Substitutions in a minibinder against the DNA polymerase III epsilon subunit

The target was the DNA polymerase III epsilon subunit from Desulfovibrionaceae.

Target sequence: MTVLSGLLGRFSRRLSPAQPHALLAAHRAAQAGRDPQALLDDLQFVAVDTELTGLDPRRDAVVSVAAVRLRGLSIVAGETYATLVRPDRDVPHNASLIHRLTAAALESAPPMAEVLAGLLDFIGPAVIVGHHVDLDMAFFNAASCRYFGGELASPCIDTLRLAMAYEEKRLTLEGGGDIEQAGYTLPALCRRYHLPSFAAHDARHDALAAAYLFLYLAKKLSRGRPLPLAGLWRAGRLWWM

Starting binder sequence: MEKLLEELVEEIEKIVKEGLEKGLTRKQIYEKNFRELLPFASKVDNPEDKDKLFFRFHKAMPKVKEIIEEYERKE

Predicted starting complex, target first:
Amino acid sequence: MTVLSGLLGRFSRRLSPAQPHALLAAHRAAQAGRDPQALLDDLQFVAVDTELTGLDPRRDAVVSVAAVRLRGLSIVAGETYATLVRPDRDVPHNASLIHRLTAAALESAPPMAEVLAGLLDFIGPAVIVGHHVDLDMAFFNAASCRYFGGELASPCIDTLRLAMAYEEKRLTLEGGGDIEQAGYTLPALCRRYHLPSFAAHDARHDALAAAYLFLYLAKKLSRGRPLPLAGLWRAGRLWWM
Amino acid sequence: MEKLLEELVEEIEKIVKEGLEKGLTRKQIYEKNFRELLPFASKVDNPEDKDKLFFRFHKAMPKVKEIIEEYERKE
């Protein structure tokens, strides 16, 4: 009995936020160095997207991750992180994305802990951007708590929120009004703003689309002037940040 | 669809009030609200209807923020 009790106690301590994995500590140190007065042009951003088996991070899994680096307001060609992910949770009955060819590739894919470690390294000091990114972050934070003992420290900007803020601002200038409408999916917004179109349902393409959407909205909200991160932050941050 | 959206807003308000009574943090309340989107999203089949649910969730959050801030001022 004593040996099993000791082992279970060690696993419980690994889940404690007070003793995070060294990778997470390094990630937090890299994030702490950001100048809060830095202009968007002087910052790094990483646009992320995931493919998921469902919407519940307690029951569903990440099966693909993609990330694209931006330096200031420019996409950095060739600086990408993209991988399939071996599912680490039960797959919901309706998760058809992993059947047939994808299922074989997922079995040989790196596990989520390895993928998340690589993603943290790729992010470095960057701000995370993404479309409806609180969903992606829910899965990343669940994995980080499970494997590394705490949540990511990256600030996040949601292109969904930026689009809502931009459209609300346009309506105010046009005499006001209440907006409650569909058409805020990533493909719908890309069509609305005439941004580059990519094949849907590919994390790499969706991460790139989110990057273009971010650039468009950042330029519209800054009105072409130099803007500190703080000038965009309130409009685009996740609600709990 | 309209009825489901009204039910979502009612559930959001319920979660906020119950969370404040239980002493949950702002972050915990927002996270619980986000997770409660999942049962609502499972009730719709097409992406446009799911888009409406997510839009309504984010549209409700400024009021949630006001409710939480009023409660915190009384503390």

All structures and binding effects described here came from computation, not from measurement.

The first step was F54W, in helix 3 of the binder. With it, the binder was predicted to hold the target less tightly than the starting design did. F54 had rested against target H132, and the larger tryptophan also reached target L55. Nearby, binder H58 switched its hydrogen bond from target W239 to H132, and binder P62 left W239 as V64 and I68 moved against it. This rearrangement may have cost more than the added contact was worth. The starting design remained the running best.

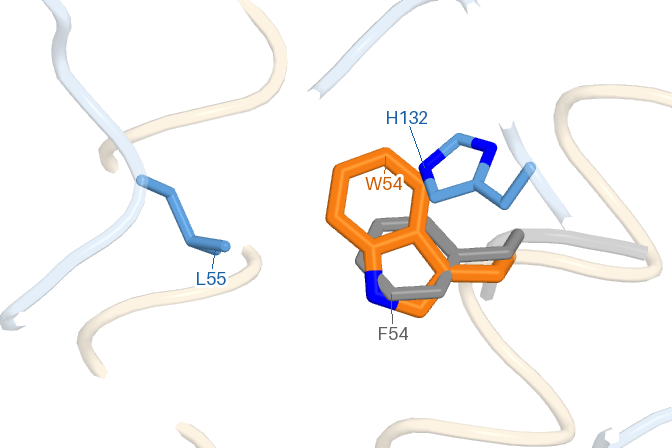
F54W beside target L55 and H132, with the old side chain in gray, the new one in orange and target residues in blue. Throughout, dashed lines are the polar contacts of just the one model drawn; the discussion ignores those that don't recur across predictions.

With K27Y applied in helix 2, predicted binding was reduced. The lysine had formed a salt bridge with target E151 while lying against target W240. Tyrosine preserved the W240 contact but had no charge to pair with the glutamate, which probably explained the decline. K27 was retained.

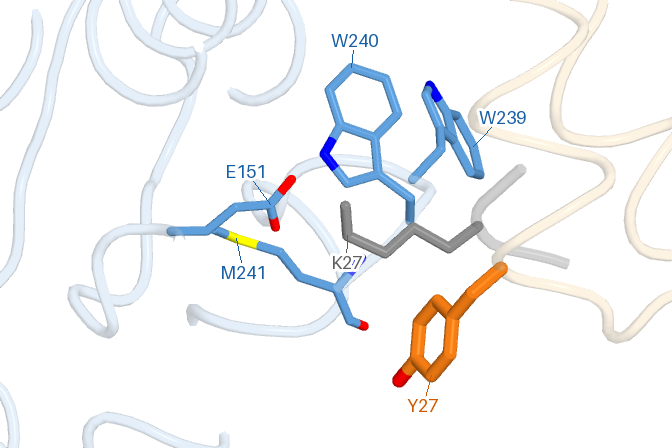
K27Y with target E151, W239, W240 and M241.

With D51S in place in helix 3, modelled binding was far stronger than for the running best. The aspartate had hydrogen-bonded to the backbone of target G183 and Y184, whereas serine bonded to that of Y184 and T185. Binder E48 now touched target A182 and took over the bond to G183, and binder K52 reached target Q181. A small, neutral hydroxyl group plausibly fitted this loop better than a carboxylate, which is costly to withdraw from water. D51S was carried forward.

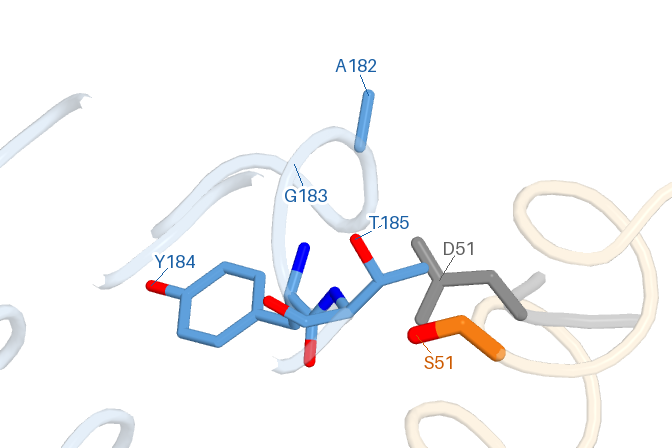
D51S beside the target loop from A182 to T185.

With L37A, K52L and F54L together, the binder was predicted to bind about as tightly as the running best. Binder position 37 had no lasting contact with the target in either form. L52 kept target Q181 but lost A182, and L54 still met target H132. Binder L38 gained target L135, while E48 let go of the target loop and S51 stopped leaning on target T185. Gains and losses may have balanced, but the individual effects could not be separated. None of the three was kept.

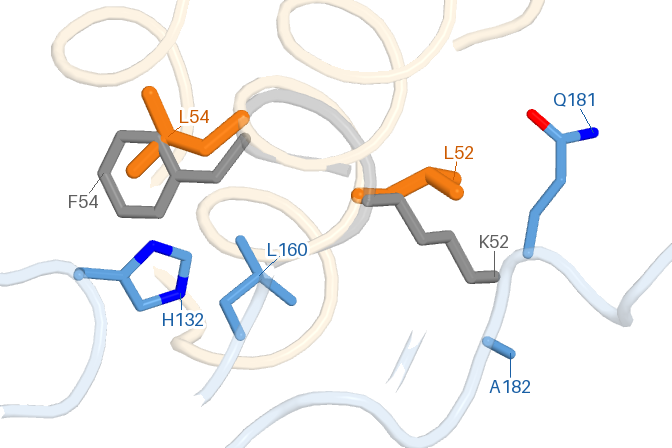
K52L and F54L with target H132, L160, Q181 and A182.

With F54W applied again, now alongside S51, computed binding was maintained. Tryptophan once more added target L55 to the H132 contact, and binder L38 reached target D56. This time binder H58 and P62 kept their hold on target W239, suggesting that the effect of the large ring depended on how the rest of the helix sat. The running best was unchanged.

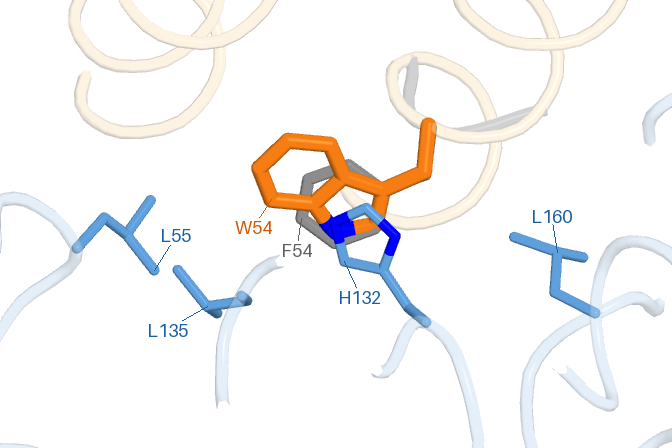
F54W among target L55, H132, L135 and L160.

With H58N in place in helix 3, predicted binding was about the same as for the running best. Histidine had lain against target L160, R161 and M164 and hydrogen-bonded to target W239. The smaller asparagine gave up only L160, so its amide seemed able to fill the same polar role. The substitution was not adopted at this step.

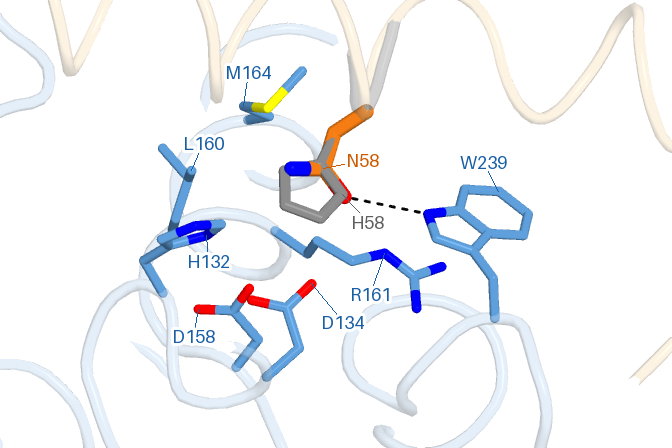
H58N with nearby target residues, including L160, R161, M164 and W239.

With L38F in helix 2, the binder was expected to hold the target about as tightly as before. Leucine had touched target L55, and phenylalanine extended along that loop to D56 and P57, while binder S51 lost its packing against target T185. The wider coverage brought no evident net benefit, and L38 stayed.

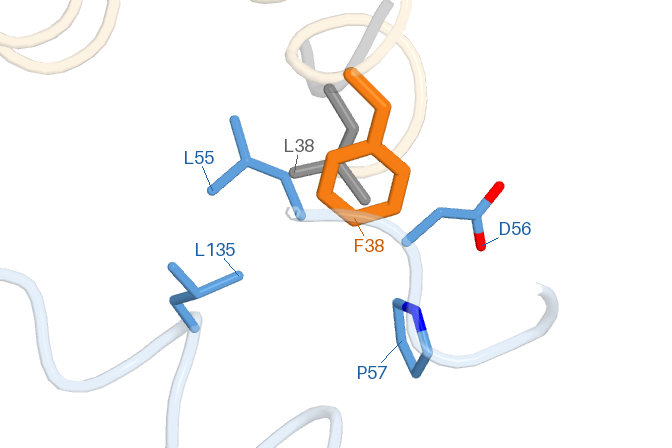
L38F with target L55, D56, P57 and L135.

With F54L applied alone, predicted binding was greatly reduced. Leucine still touched target H132, but binder F34 lost target W240 and binder S51 no longer rested on target T185. Binder L38 gained target D56, and binder K65 approached the similarly charged target R237. Losing the aromatic ring may have shifted the binder unfavorably. Yet the same leucine had been tolerated alongside L37A and K52L, a difference the contacts did not explain. F54 was retained.

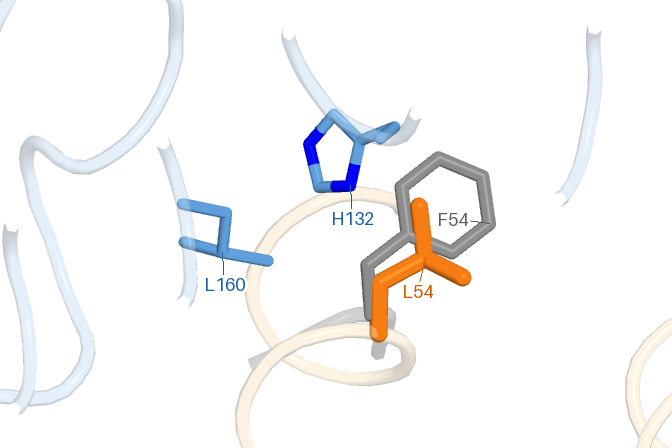
F54L beside target H132 and L160.

With F54Y in place, modelled binding was about level with the running best. Tyrosine kept the contact with target H132, and binder Y30 gained a hydrogen bond to target D134. As in the previous step, binder F34 lost target W240 and binder K65 neared target R237, so those shifts alone were unlikely to explain the large drop with leucine. The tyrosine was not carried forward.

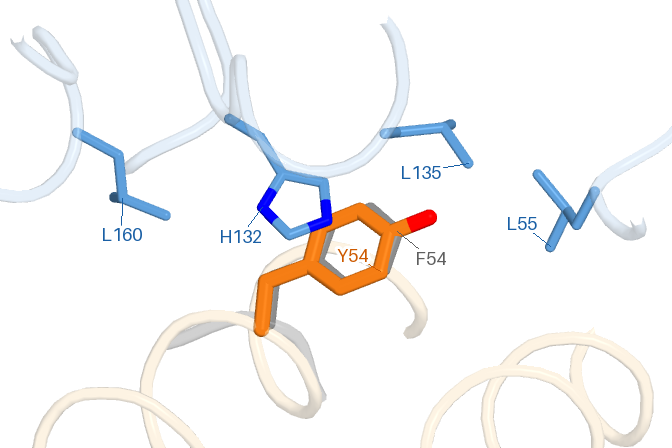
F54Y among target L55, H132, L135 and L160.

With K27T, E48M and F55N together, the binder was predicted to bind far less tightly. It could not be placed reliably on the target, leaving only the old contacts to interpret. K27 had paired with target E151, and E48 had touched target A182 and bonded to the G183 backbone. F55 had nestled among target M164, I179, E180, Q181 and Y184, a space that a small polar asparagine would probably fill poorly. Any of these changes could have contributed, and all were discarded.

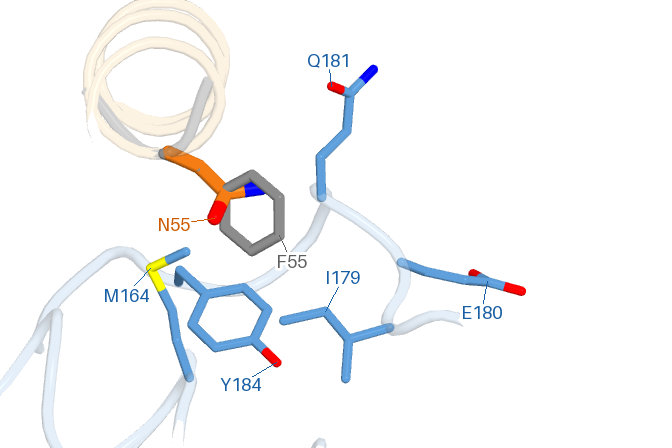
F55N, laid onto the earlier design's pose, with target M164, I179, E180, Q181 and Y184.

With F34K, L38F and M61V applied, computed binding was reduced. F34 had contacted target D134, L135 and W240, of which lysine kept only D134. Binder position 38 moved from target L55 to L135 and A138, and V61 stayed against target W239. Binder R26 reached target W240 and binder Y30 hydrogen-bonded to target D134 and R161, but W239 lost its bond to binder H58 and its contact with P62. Since L38F alone had been neutral, lost hydrophobic surface at binder positions 34 or 61 was a plausible cause, though neither was tested alone here. The set was dropped.

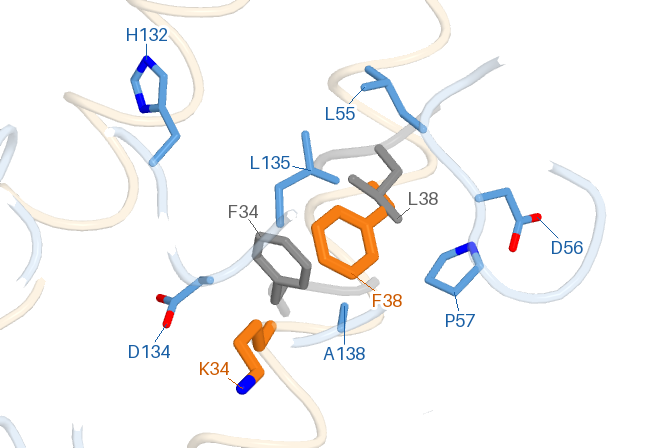
L38F and F34K with surrounding target residues, including L55, D134, L135 and A138.

With M61R in place in helix 3, predicted binding roughly matched that of the running best. Like methionine, arginine lay against target W239, and it added a hydrogen bond to that residue's backbone. It also brought positive charge close to target R161 and R237, which may have offset the gain. Packing shifted elsewhere too, with binder F57 replacing P62 against W239. M61 stayed.

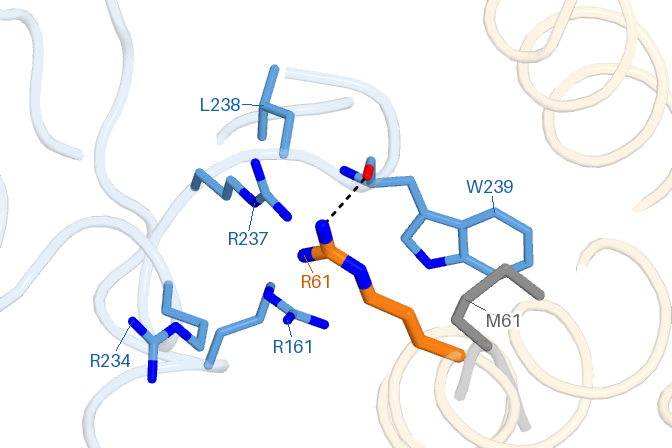
M61R with target R161, R234, R237, L238 and W239.

With E31K in helix 2, the binder was predicted to bind the target more tightly. The glutamate had sat close to another negative charge, target E151. Lysine formed a salt bridge there and preserved the contact with target W240. Turning repulsion into attraction was the likely benefit, even though binder S51 lost its packing against target T185. E31K joined D51S in the running best.

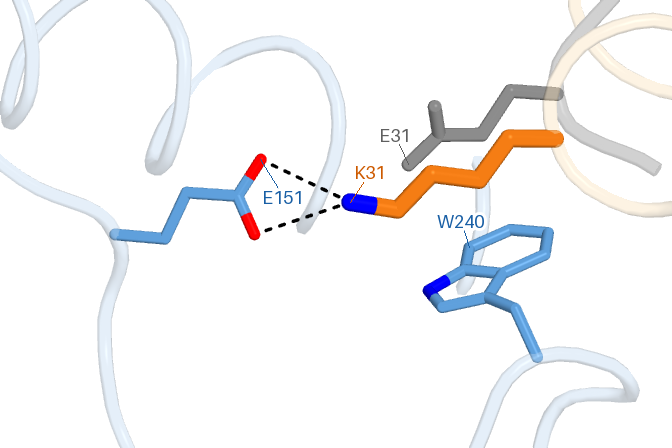
E31K beside target E151 and W240.

With K31Y applied to this new running best, modelled binding was reduced. Tyrosine still lay against target W240, but the salt bridge to target E151 was gone. Glutamate, lysine and tyrosine had all touched W240 from this position, so charge seemed to be what set lysine apart. K31 was retained.

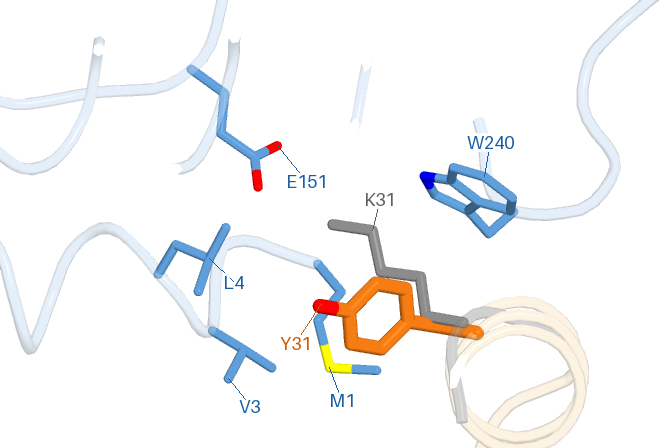
K31Y with target M1, V3, L4, E151 and W240.

With I12L, F54W and H58N in place, predicted binding was stronger than for the running best. Binder position 12, in helix 1, made no persistent target contact before or after. Where F54 had touched only target H132, W54 also reached D134, L135 and L160 and hydrogen-bonded to D134. N58 gave up target L160 but kept R161, M164 and the bond to W239. Binder S51 regained its hold on target T185, while binder K52 lost target Q181.

F54W and H58N had each been neutral in the S51 design. Together, the smaller asparagine may have made room near target L160 for the tryptophan, although a contribution from I12L or from the presence of K31 could not be excluded. All three substitutions were carried forward.

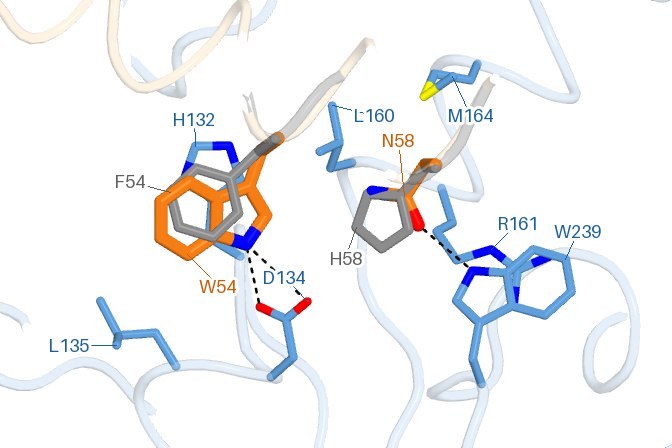
H58N and F54W with target H132, D134, L135, L160, R161, M164 and W239.

With Y30E in helix 2, the binder was expected to bind less tightly. Both side chains contacted target W239 and W240, but a charged glutamate was probably a poorer partner for these tryptophans than a flat aromatic ring. Target Q181 gained a hydrogen bond from binder E2 and a contact from binder K52, apparently without making up the difference. Y30 was retained.

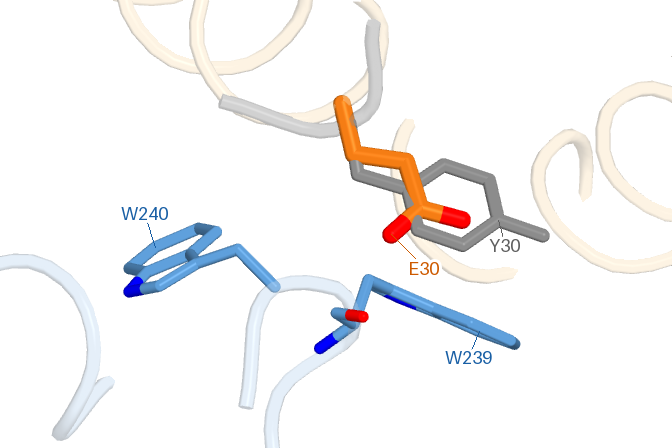
Y30E beside target W239 and W240.

The best design overall carried I12L, E31K, D51S, F54W and H58N. It was predicted to bind far more strongly than the starting design, and its interface was modelled with confidence.

Final binder sequence: MEKLLEELVEELEKIVKEGLEKGLTRKQIYKKNFRELLPFASKVDNPEDKSKLWFRFNKAMPKVKEIIEEYERKE

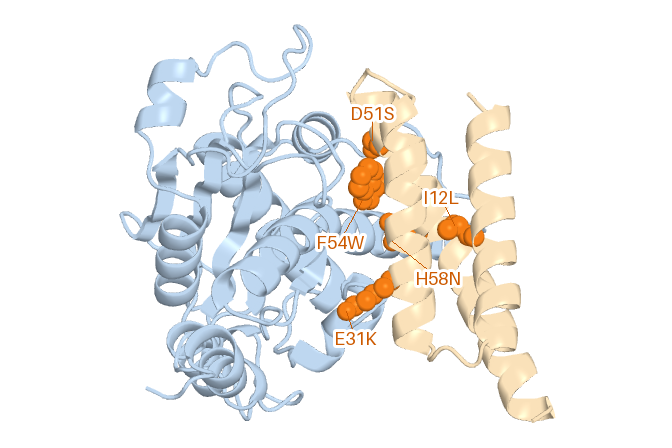
The final complex, with the target in pale blue, the binder in pale orange and the side chains that differ from the start as orange spheres.

On binder helix 2, the predictions favored aromatic packing with positive charge beside it. Binder Y30 covered target W239 and W240, and binder F34 spanned target D134, L135, A138 and W240. Lysine was preferred to tyrosine at binder positions 27 and 31, with K31 supplying the salt bridge to target E151 in the final design.

On helix 3, they favored a small, neutral hydrogen-bonding residue at position 51, against the backbone of target Y184 and T185. Tryptophan at binder position 54 did best in the company of N58 and L12, where it reached from target H132 to L160 and bonded to D134. Binder F55 supplied a large hydrophobic group between target M164 and Y184, binder E48 bonded to target G183, and binder K59 paired with target E168 and D178, although their separate contributions were not established. Binder position 61 accepted either methionine or arginine as a long side chain against target W239.

The predictions argued against acidic side chains at binder positions 30, 31 and 51, and against leucine as a lone substitution at 54. On the less direct evidence of combined substitutions, they also disfavored replacing the rings of binder F34 and F55 with polar side chains.